The target is uracil-DNA glycosylase from Kineococcus: MPQPRGLADPTALEQRRAMLETDPDVQPLREWLEALRGRRPDSWVPDFDPAEAGVHSRVLFVLESPGAATQLEGGSGMVSVDNDDRTAETMWEVREEIGISEDDALLWNVIPWVPDASAGKPNADELAAGVKELRSLLPLLPRLEVVVLCGEYAQRGWKKSGPVLNDVTVVPVPLPSPRALTNQAKKEALTVGLARVRALIGPSRPRVVED

The starting nanobody, numbered sequentially along its chain: QVQLQESGGGLVQAGGSLTLSCAVSGLTFSNYAVGWFRQAPGKEREFVAAIDRGVDFTYYTDSVKGRFTISRDNAKNTVFLQMNSLKPEDTAVYYCAADTIKINWVNLLSEFYDYWGQGTQVTVSS

Folding the sequences together gives this model.
């Protein structure tokens, strides 16, 4: 198993970016993303990580918004647990600890674009817009069993305008971060929520490569 | 207008039992989860127990497992915390809180609960 922050290695990054162009399991998500980018031409929206499960995802981890490590210049250009940043590393570690395979998972943000820098934090309109886009993503994940709402903004956005899902369990957790792991209440909430995720999806299943 | 009102607190000897009630008005039953929190003097408020809106999931902090039982009566829009084998360490103000998120899960962090009761004192003497 690779170490955390694997996309800090330029060779690994080049290989991962090449997968974006060829991996058939990520292409429908990239088409969705191109439509989103067309609606928001003045915003940066990173790609999905092709090393994850793509349309075969059983678990969707929803973080808050893109950070610096997702930028094209100086970063990976994608939302990835392999990014060179503290939140990505913490997510990598907790997924390893509880046994959530990249073959079952997808990482994304409740606000897919970099938030308005003048505001510093997403406002209610941005959260509503982000959740609207997320609602349109969910039908592209026909195997989805669990949505994990990581942190304050994912949870608040979902509470206000998230869909009611009949066949998908929604699990709120704190944002996986070094601070959460040193705060007793947040660590407990994270541990309980991720144990629930593990119990719901069971053993890892390989990607389906043909009918 | 949403209101939560705790009742059932009081003074009890160690080893005794109390039942706390949380009467909820202004919310349709089964559209909210309920958490119980407690705060002892000089300490931070801590999670005790919670029950989801569908009665599919309950969770208890380790120090109360096996002694406390949370339940709800949606017809009466009331949540109960049965506290058995009480210890002096259980002495605190107990608060009920409601989370209106539309999921069958419970949040363990107090910051995500939308509505709070005023609290009821539980005192366990040795």
């Amino acid at each position: 198993m690779p170490q955390p922050r694997g996309l800090a290695d330029p060779t690994a990054l080049e290989q991962r970016r090449a997968m974006l162009e060829t991996d058939p399991d990520v292409q429908p998500l990239r088409e969705w993303l191109e439509a989103l980018r067309g609606r928001r031409p003045d915003s940066w929206v990173p790609d999905f990580d092709p090393a994850e499960a793509g349309v075969h995802s059983r678990v969707l981890f929803v973080l808050e918004s893109p950070g610096a490590a997702t930028q094209l210049e100086g970063g990976s250009g994608m939302v990835s647990v392999d990014n060179d940043d503290r939140t990505a590393e913490t997510m990598w570690e907790v997924r390893e600890e509880i046994g959530i395979s990249e073959d079952d998972a997808l990482l994304w943000n409740v606000i897919p674009w970099v938030p308005d820098a003048s505001a510093g934090k997403p406002n209610a309109d941005e959260l509503a817009a982000g959740v609207k886009e997320l609602r349109s993503l969910l039908p592209l994940l026909p195997r989805l069993e669990v949505v994990v709402l990581c942190g304050e903004y994912a949870q608040r956005g979902w509470k206000k305008s998230g869909p009611v899902l009949n066949d998908v369990t929604v699990v709120p957790v704190p944002l996986p971060s070094p601070r959460a792991l040193t705060n007793q209440a947040k660590k407990e909430a994270l541990t309980v929520g991720l144990a629930r995720v593990r119990a719901l999806i069971g053993p890892s299943r390989p990607r389906v490569v043909e009918d | 207008q949403v209101q939560l009102q705790e009742s059932g607190g009081g003074l009890v000897q160690a080893g005794g039992s109390l039942t706390l009630s949380c009467a909820v008005s202004g919310l349709t039953f089964s559209n909210y989860a309920v958490g119980w929190f407690r705060q002892a003097p000089g300490k931070e408020r801590e999670f005790v127990a919670a029950i989801d809106r569908g009665v599919d999931f309950t969770y208890y902090t380790d120090s109360v497992k096996g002694r406390f039982t949370i339940s709800r009566d949606n017809a009466k829009n009331t949540v109960f915390l049965q506290m058995n084998s009480l210890k002096p360490e259980d002495t605190a103000v107990y608060y009920c809180a409601a989370d209106t998120i539309k999921i069958n899960w419970v949040n363990l962090l107090s910051e995500f609960y939308d509505y709070w009761g005023q609290g009821t004192q539980v005192t366990v003497s040795s």

All structures and binding effects described here were computed, not measured.

The first variant, Y59R+N107Y, replaced two hydrogen-bonding residues. In CDR2, Y59 bonded to the target's E188 and rested on V192, while in CDR3, N107 bonded to the target's Q155. It was a far poorer predicted binder than the starting design, which remained the incumbent. No reliable pose emerged, but arginine may have been a poor substitute for a ring against valine, or tyrosine too bulky for asparagine's place.

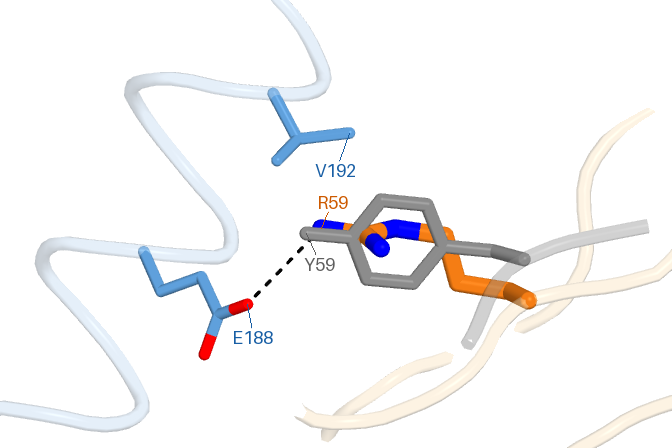
Y59R beside target E188 and V192, with the old side chain gray, the new one orange and target residues blue. Only one of the repeated predictions is pictured each time, with dashes for its possible hydrogen bonds; the discussion ignores those that don't recur across predictions.

Y59W+D114W changed the same tyrosine along with D114 in CDR3, which formed a salt bridge with the target's K159. These edits were expected to reduce affinity sharply. The complex could not be modelled with confidence, though tryptophan necessarily gave up the charge pairing with lysine.

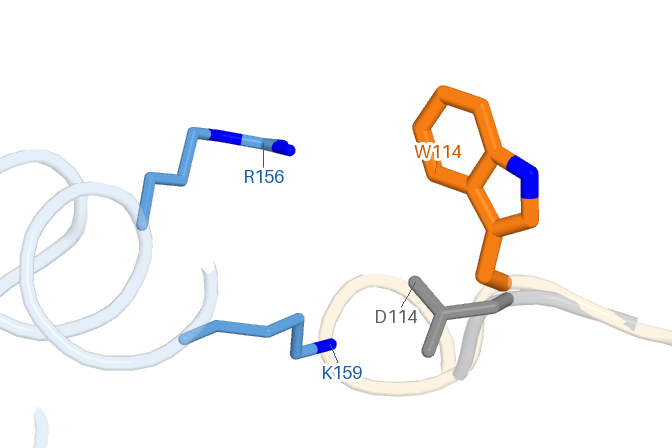
D114W near target R156 and K159, with the variant overlaid on the incumbent's pose.

I101L+W105H altered two CDR3 residues: I101 lay against the target's K159, and W105 against V171, P172, V192 and R196. The variant was a better predicted binder and became the incumbent. L101 now reached the target's L149, W158 and P172 as well as K159, while the smaller H105 gave up V192. The binder's F57 and N104 also picked up the target's R196. Leucine, branching farther from the backbone, may have fitted this largely nonpolar patch better, although neither edit was tested alone.

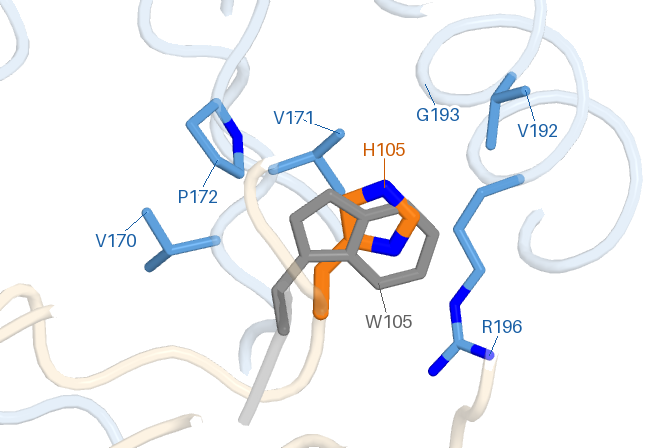
W105H among target V170, V171, P172, V192 and R196.

L101I+N107L restored isoleucine at that patch and replaced the asparagine that bonded to the target's Q155 and touched P172. A large drop in affinity was predicted. I101 only grazed the target's V164, and L107 kept P172 but could not hydrogen-bond to Q155. Neighboring contacts shifted too, suggesting that the loop had settled differently.

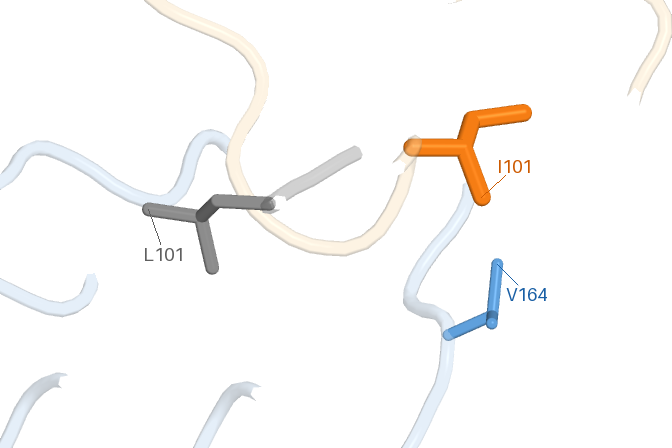
L101I near target V164, with the incumbent overlaid on the new pose.

In L108I+D114L, the edits fell on a CDR3 leucine lying against the target's helical E188, A189 and V192, and on the aspartate paired with K159. This made a much poorer predicted binder, with no dependable pose. Losing the salt bridge was a plausible cause, as was the altered branching at 108.

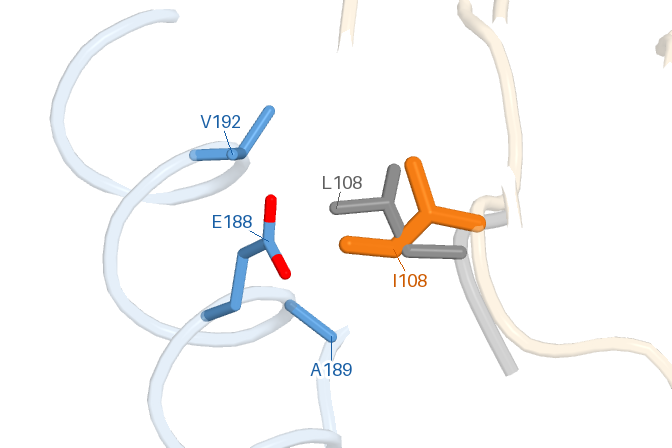
L108I beside target E188, A189 and V192.

D99Q+H105V replaced CDR3's other salt bridge partner for the target's K159, and the histidine resting on V171, P172 and R196. Expected affinity fell steeply, and the binder's placement was uncertain. Glutamine lacked the charge to pair with lysine, and valine may have covered less surface than a ring.

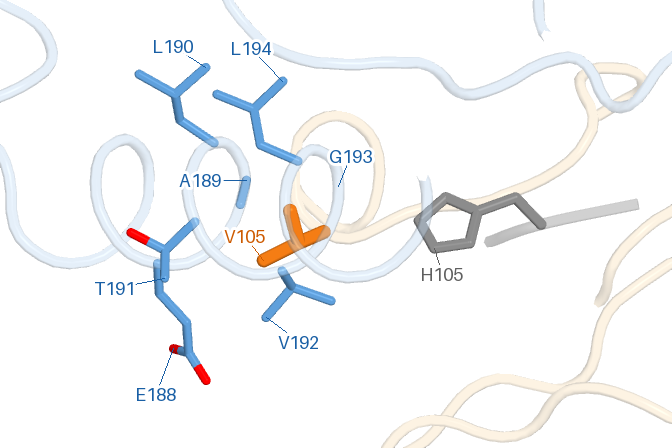
H105V near target E188, A189, V192 and G193, with the variant overlaid on the incumbent's pose.

L101V+L108I swapped two leucines for β-branched residues, one at the target's L149 and W158 patch, the other at the helix bearing V192. The result was a far poorer predicted binder. V101 scarcely touched the target, brushing V164, and I108 kept E188 and A189 but lost V192. Leucine's shape, beyond its hydrophobicity, seemed to matter.

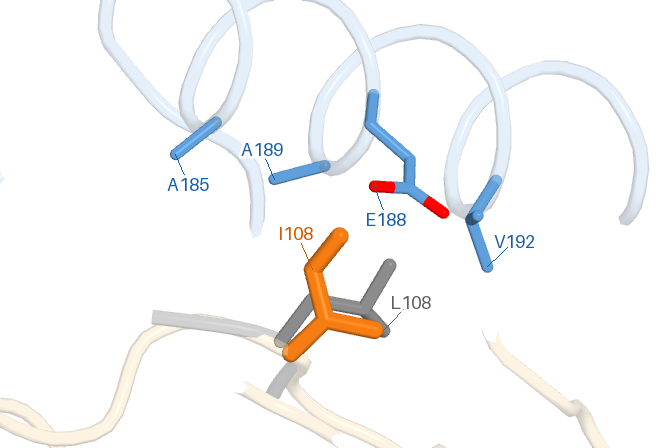
L108I with target A185, E188, A189 and V192.

T100D+H105K put charges into CDR3, replacing a threonine that just brushed the target's K159 and the histidine on V171, P172 and R196. The pair was expected to reduce affinity greatly. No trustworthy pose was found, though lysine near the positively charged R196 may have been unfavorable.

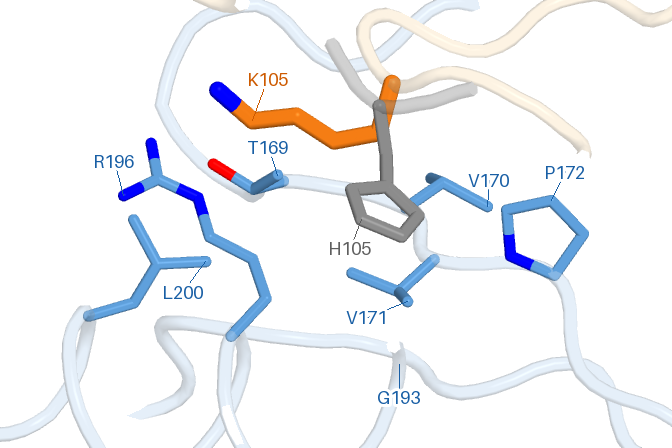
H105K among target V170, V171, P172 and R196.

Y59L+L109K changed the tyrosine on the target's E188 and V192, and a CDR3 leucine nestled among P174, A185, K186 and A189. Predicted binding was much weaker, without a settled pose. L59 had no hydroxyl to offer E188, and K109 may have brought charge into a mostly nonpolar site beside another lysine.

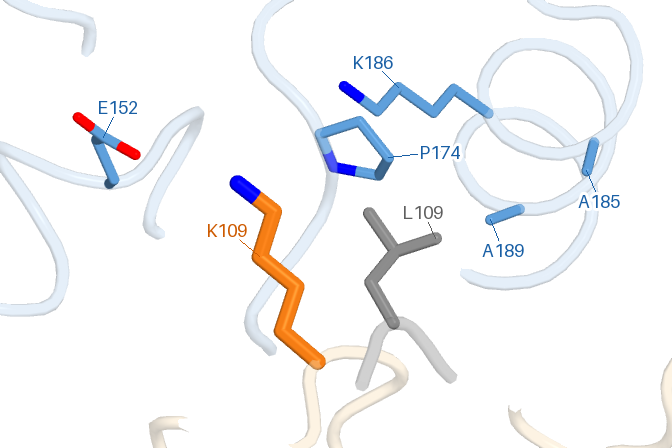
L109K near target E152, P174, A185, K186 and A189.

L108Q+L109P replaced both adjacent leucines, which together covered the target's P174 and the helix face from A185 to V192. It too was a far poorer predicted binder and yielded no credible complex. Glutamine's polarity probably suited that surface badly, and proline could have distorted the loop.

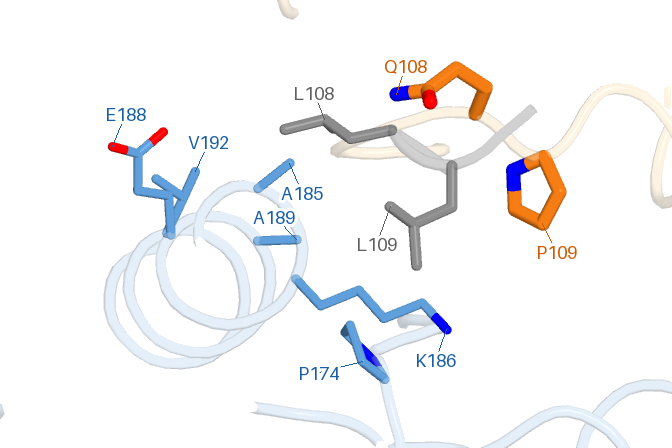
L108Q and L109P facing target P174, A185, K186, E188, A189 and V192.

F57L+T100Y edited the CDR2 phenylalanine lying on the target's R196 and the threonine at the edge of K159. A large loss of affinity was expected. With the pose unresolved, the cause was unclear: leucine removed a ring that could lie against arginine, while tyrosine added considerable bulk.

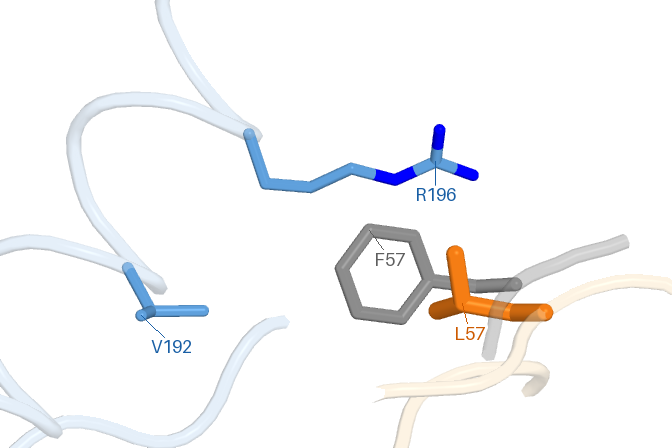
F57L beside target V192 and R196.

V55G+I103G removed two side chains. V55 in CDR2 had no lasting target contact, whereas I103 in CDR3 rested on the target's V170 and P172. The edits were expected to enhance affinity, and this variant became the incumbent. G55 remained out of contact and G103 only skimmed V170. However, the binder's L101 gained the target's Q155, and the binder's K102 gained hydrogen bonds to W158 and K160, while a few contacts elsewhere lapsed. Glycine may have let CDR3 settle more favorably, but the two edits' contributions could not be separated.

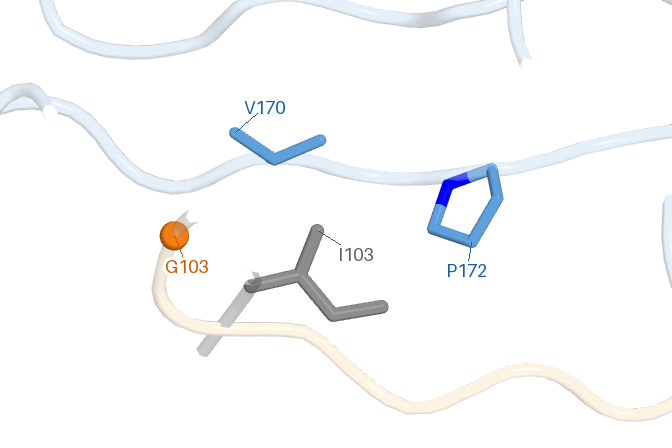
I103G beside target V170 and P172.

D52G+F112K changed a CDR2 aspartate with no stable target contact and a CDR3 phenylalanine lying on the target's G151, E152 and Q155. The variant was a much poorer predicted binder. K112 retained a backbone hydrogen bond to the target's K159 and bonded to Q155, but the ring's packing was gone, as was the bond from the binder's N107 to Q155. One new polar contact apparently did not compensate, though G52 may also have unsettled CDR2.

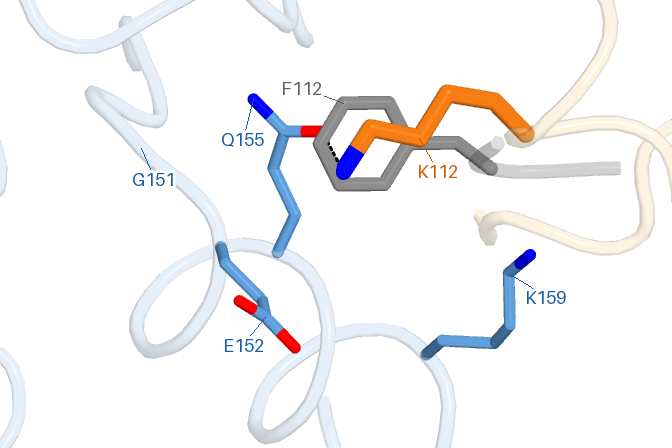
F112K with target G151, E152, Q155 and K159.

L101G+L109G stripped away two leucines, the first contacting the target's L149, Q155, W158, K159, V170 and P172, the second P174, A185, K186 and A189. This was expected to reduce affinity severely, and no convincing pose remained. Unlike I103, at least one of these side chains probably served as an anchor.

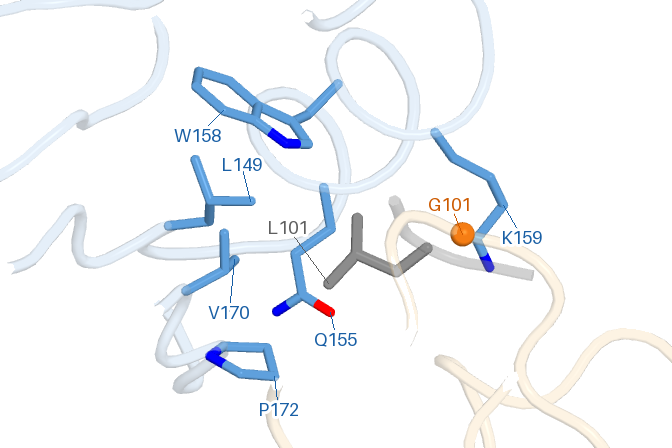
L101G among target L149, Q155, W158, K159, V170 and P172, with the variant overlaid on the incumbent's pose.

L108F+F112I put a ring in place of the leucine on the target's E188, A189 and V192, and removed the ring on G151, E152 and Q155. A far poorer predicted binder resulted. F108 lost E188, I112 lost G151 and E152, and the binder's L109 slipped off the target's A185. Both sites stayed hydrophobic, so shape was the likely problem.

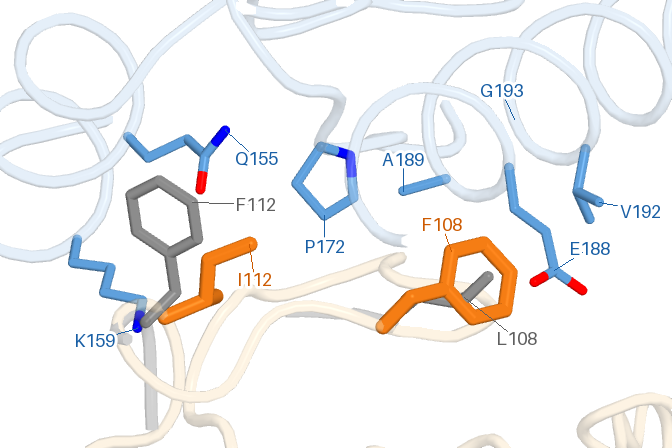
L108F and F112I near target Q155, K159, P172, E188, A189 and V192.

F57W+E111Y enlarged the ring on the target's R196 and replaced a CDR3 glutamate that barely reached K186. The variant was a poorer predicted binder, though not drastically so. W57 kept R196 and Y111 met the target's E152, while the binder's K102 lost its bond to the backbone of K160. These contacts did not clearly explain the decline.

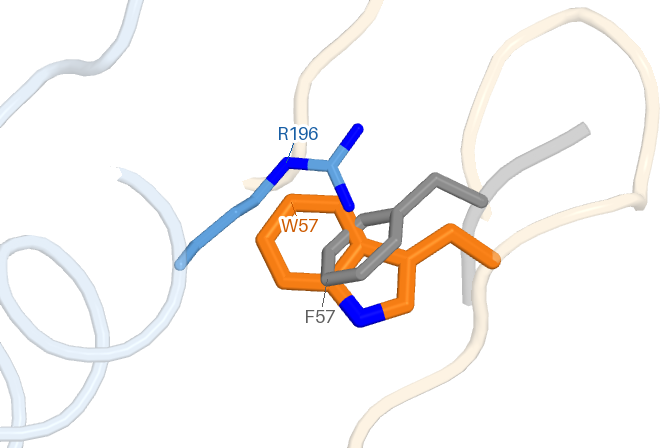
F57W beside target R196.

The best design overall carried V55G+I101L+I103G+W105H and was a far better predicted binder than the start, with a confidently modelled interface: QVQLQESGGGLVQAGGSLTLSCAVSGLTFSNYAVGWFRQAPGKEREFVAAIDRGGDFTYYTDSVKGRFTISRDNAKNTVFLQMNSLKPEDTAVYYCAADTLKGNHVNLLSEFYDYWGQGTQVTVSS

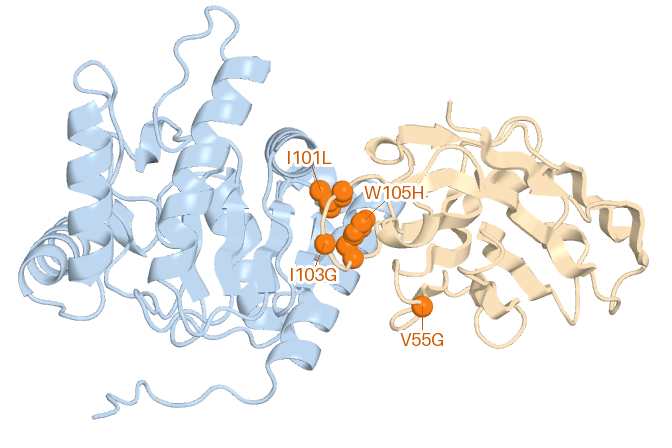
The final complex, with the target pale blue, the binder pale orange and side chains that differ from the start shown as orange spheres.

Against this target, the predictions favored an interface carried mainly by CDR3, with closely fitted nonpolar side chains. Leucine suited binder position 101, against the target's L149, W158 and P172, and positions 108 and 109, along the A185 to V192 helix. Phenylalanine suited 112, over the target's G151, E152 and Q155. The binder's D99 and D114 paired with the target's K159, and the binder's N107 hydrogen-bonded to Q155. Glycine at 103 and histidine at 105 fitted beside the target's V170 strand, while in CDR2, F57 and Y59 covered the target's R196 and V192.

The predictions disfavored variants that neutralized either aspartate, placed lysine at 105, 109 or 112, or shortened, enlarged or rebranched the leucines. Because every edit came with a partner, these preferences remain inferences, best supported where different pairings pointed the same way.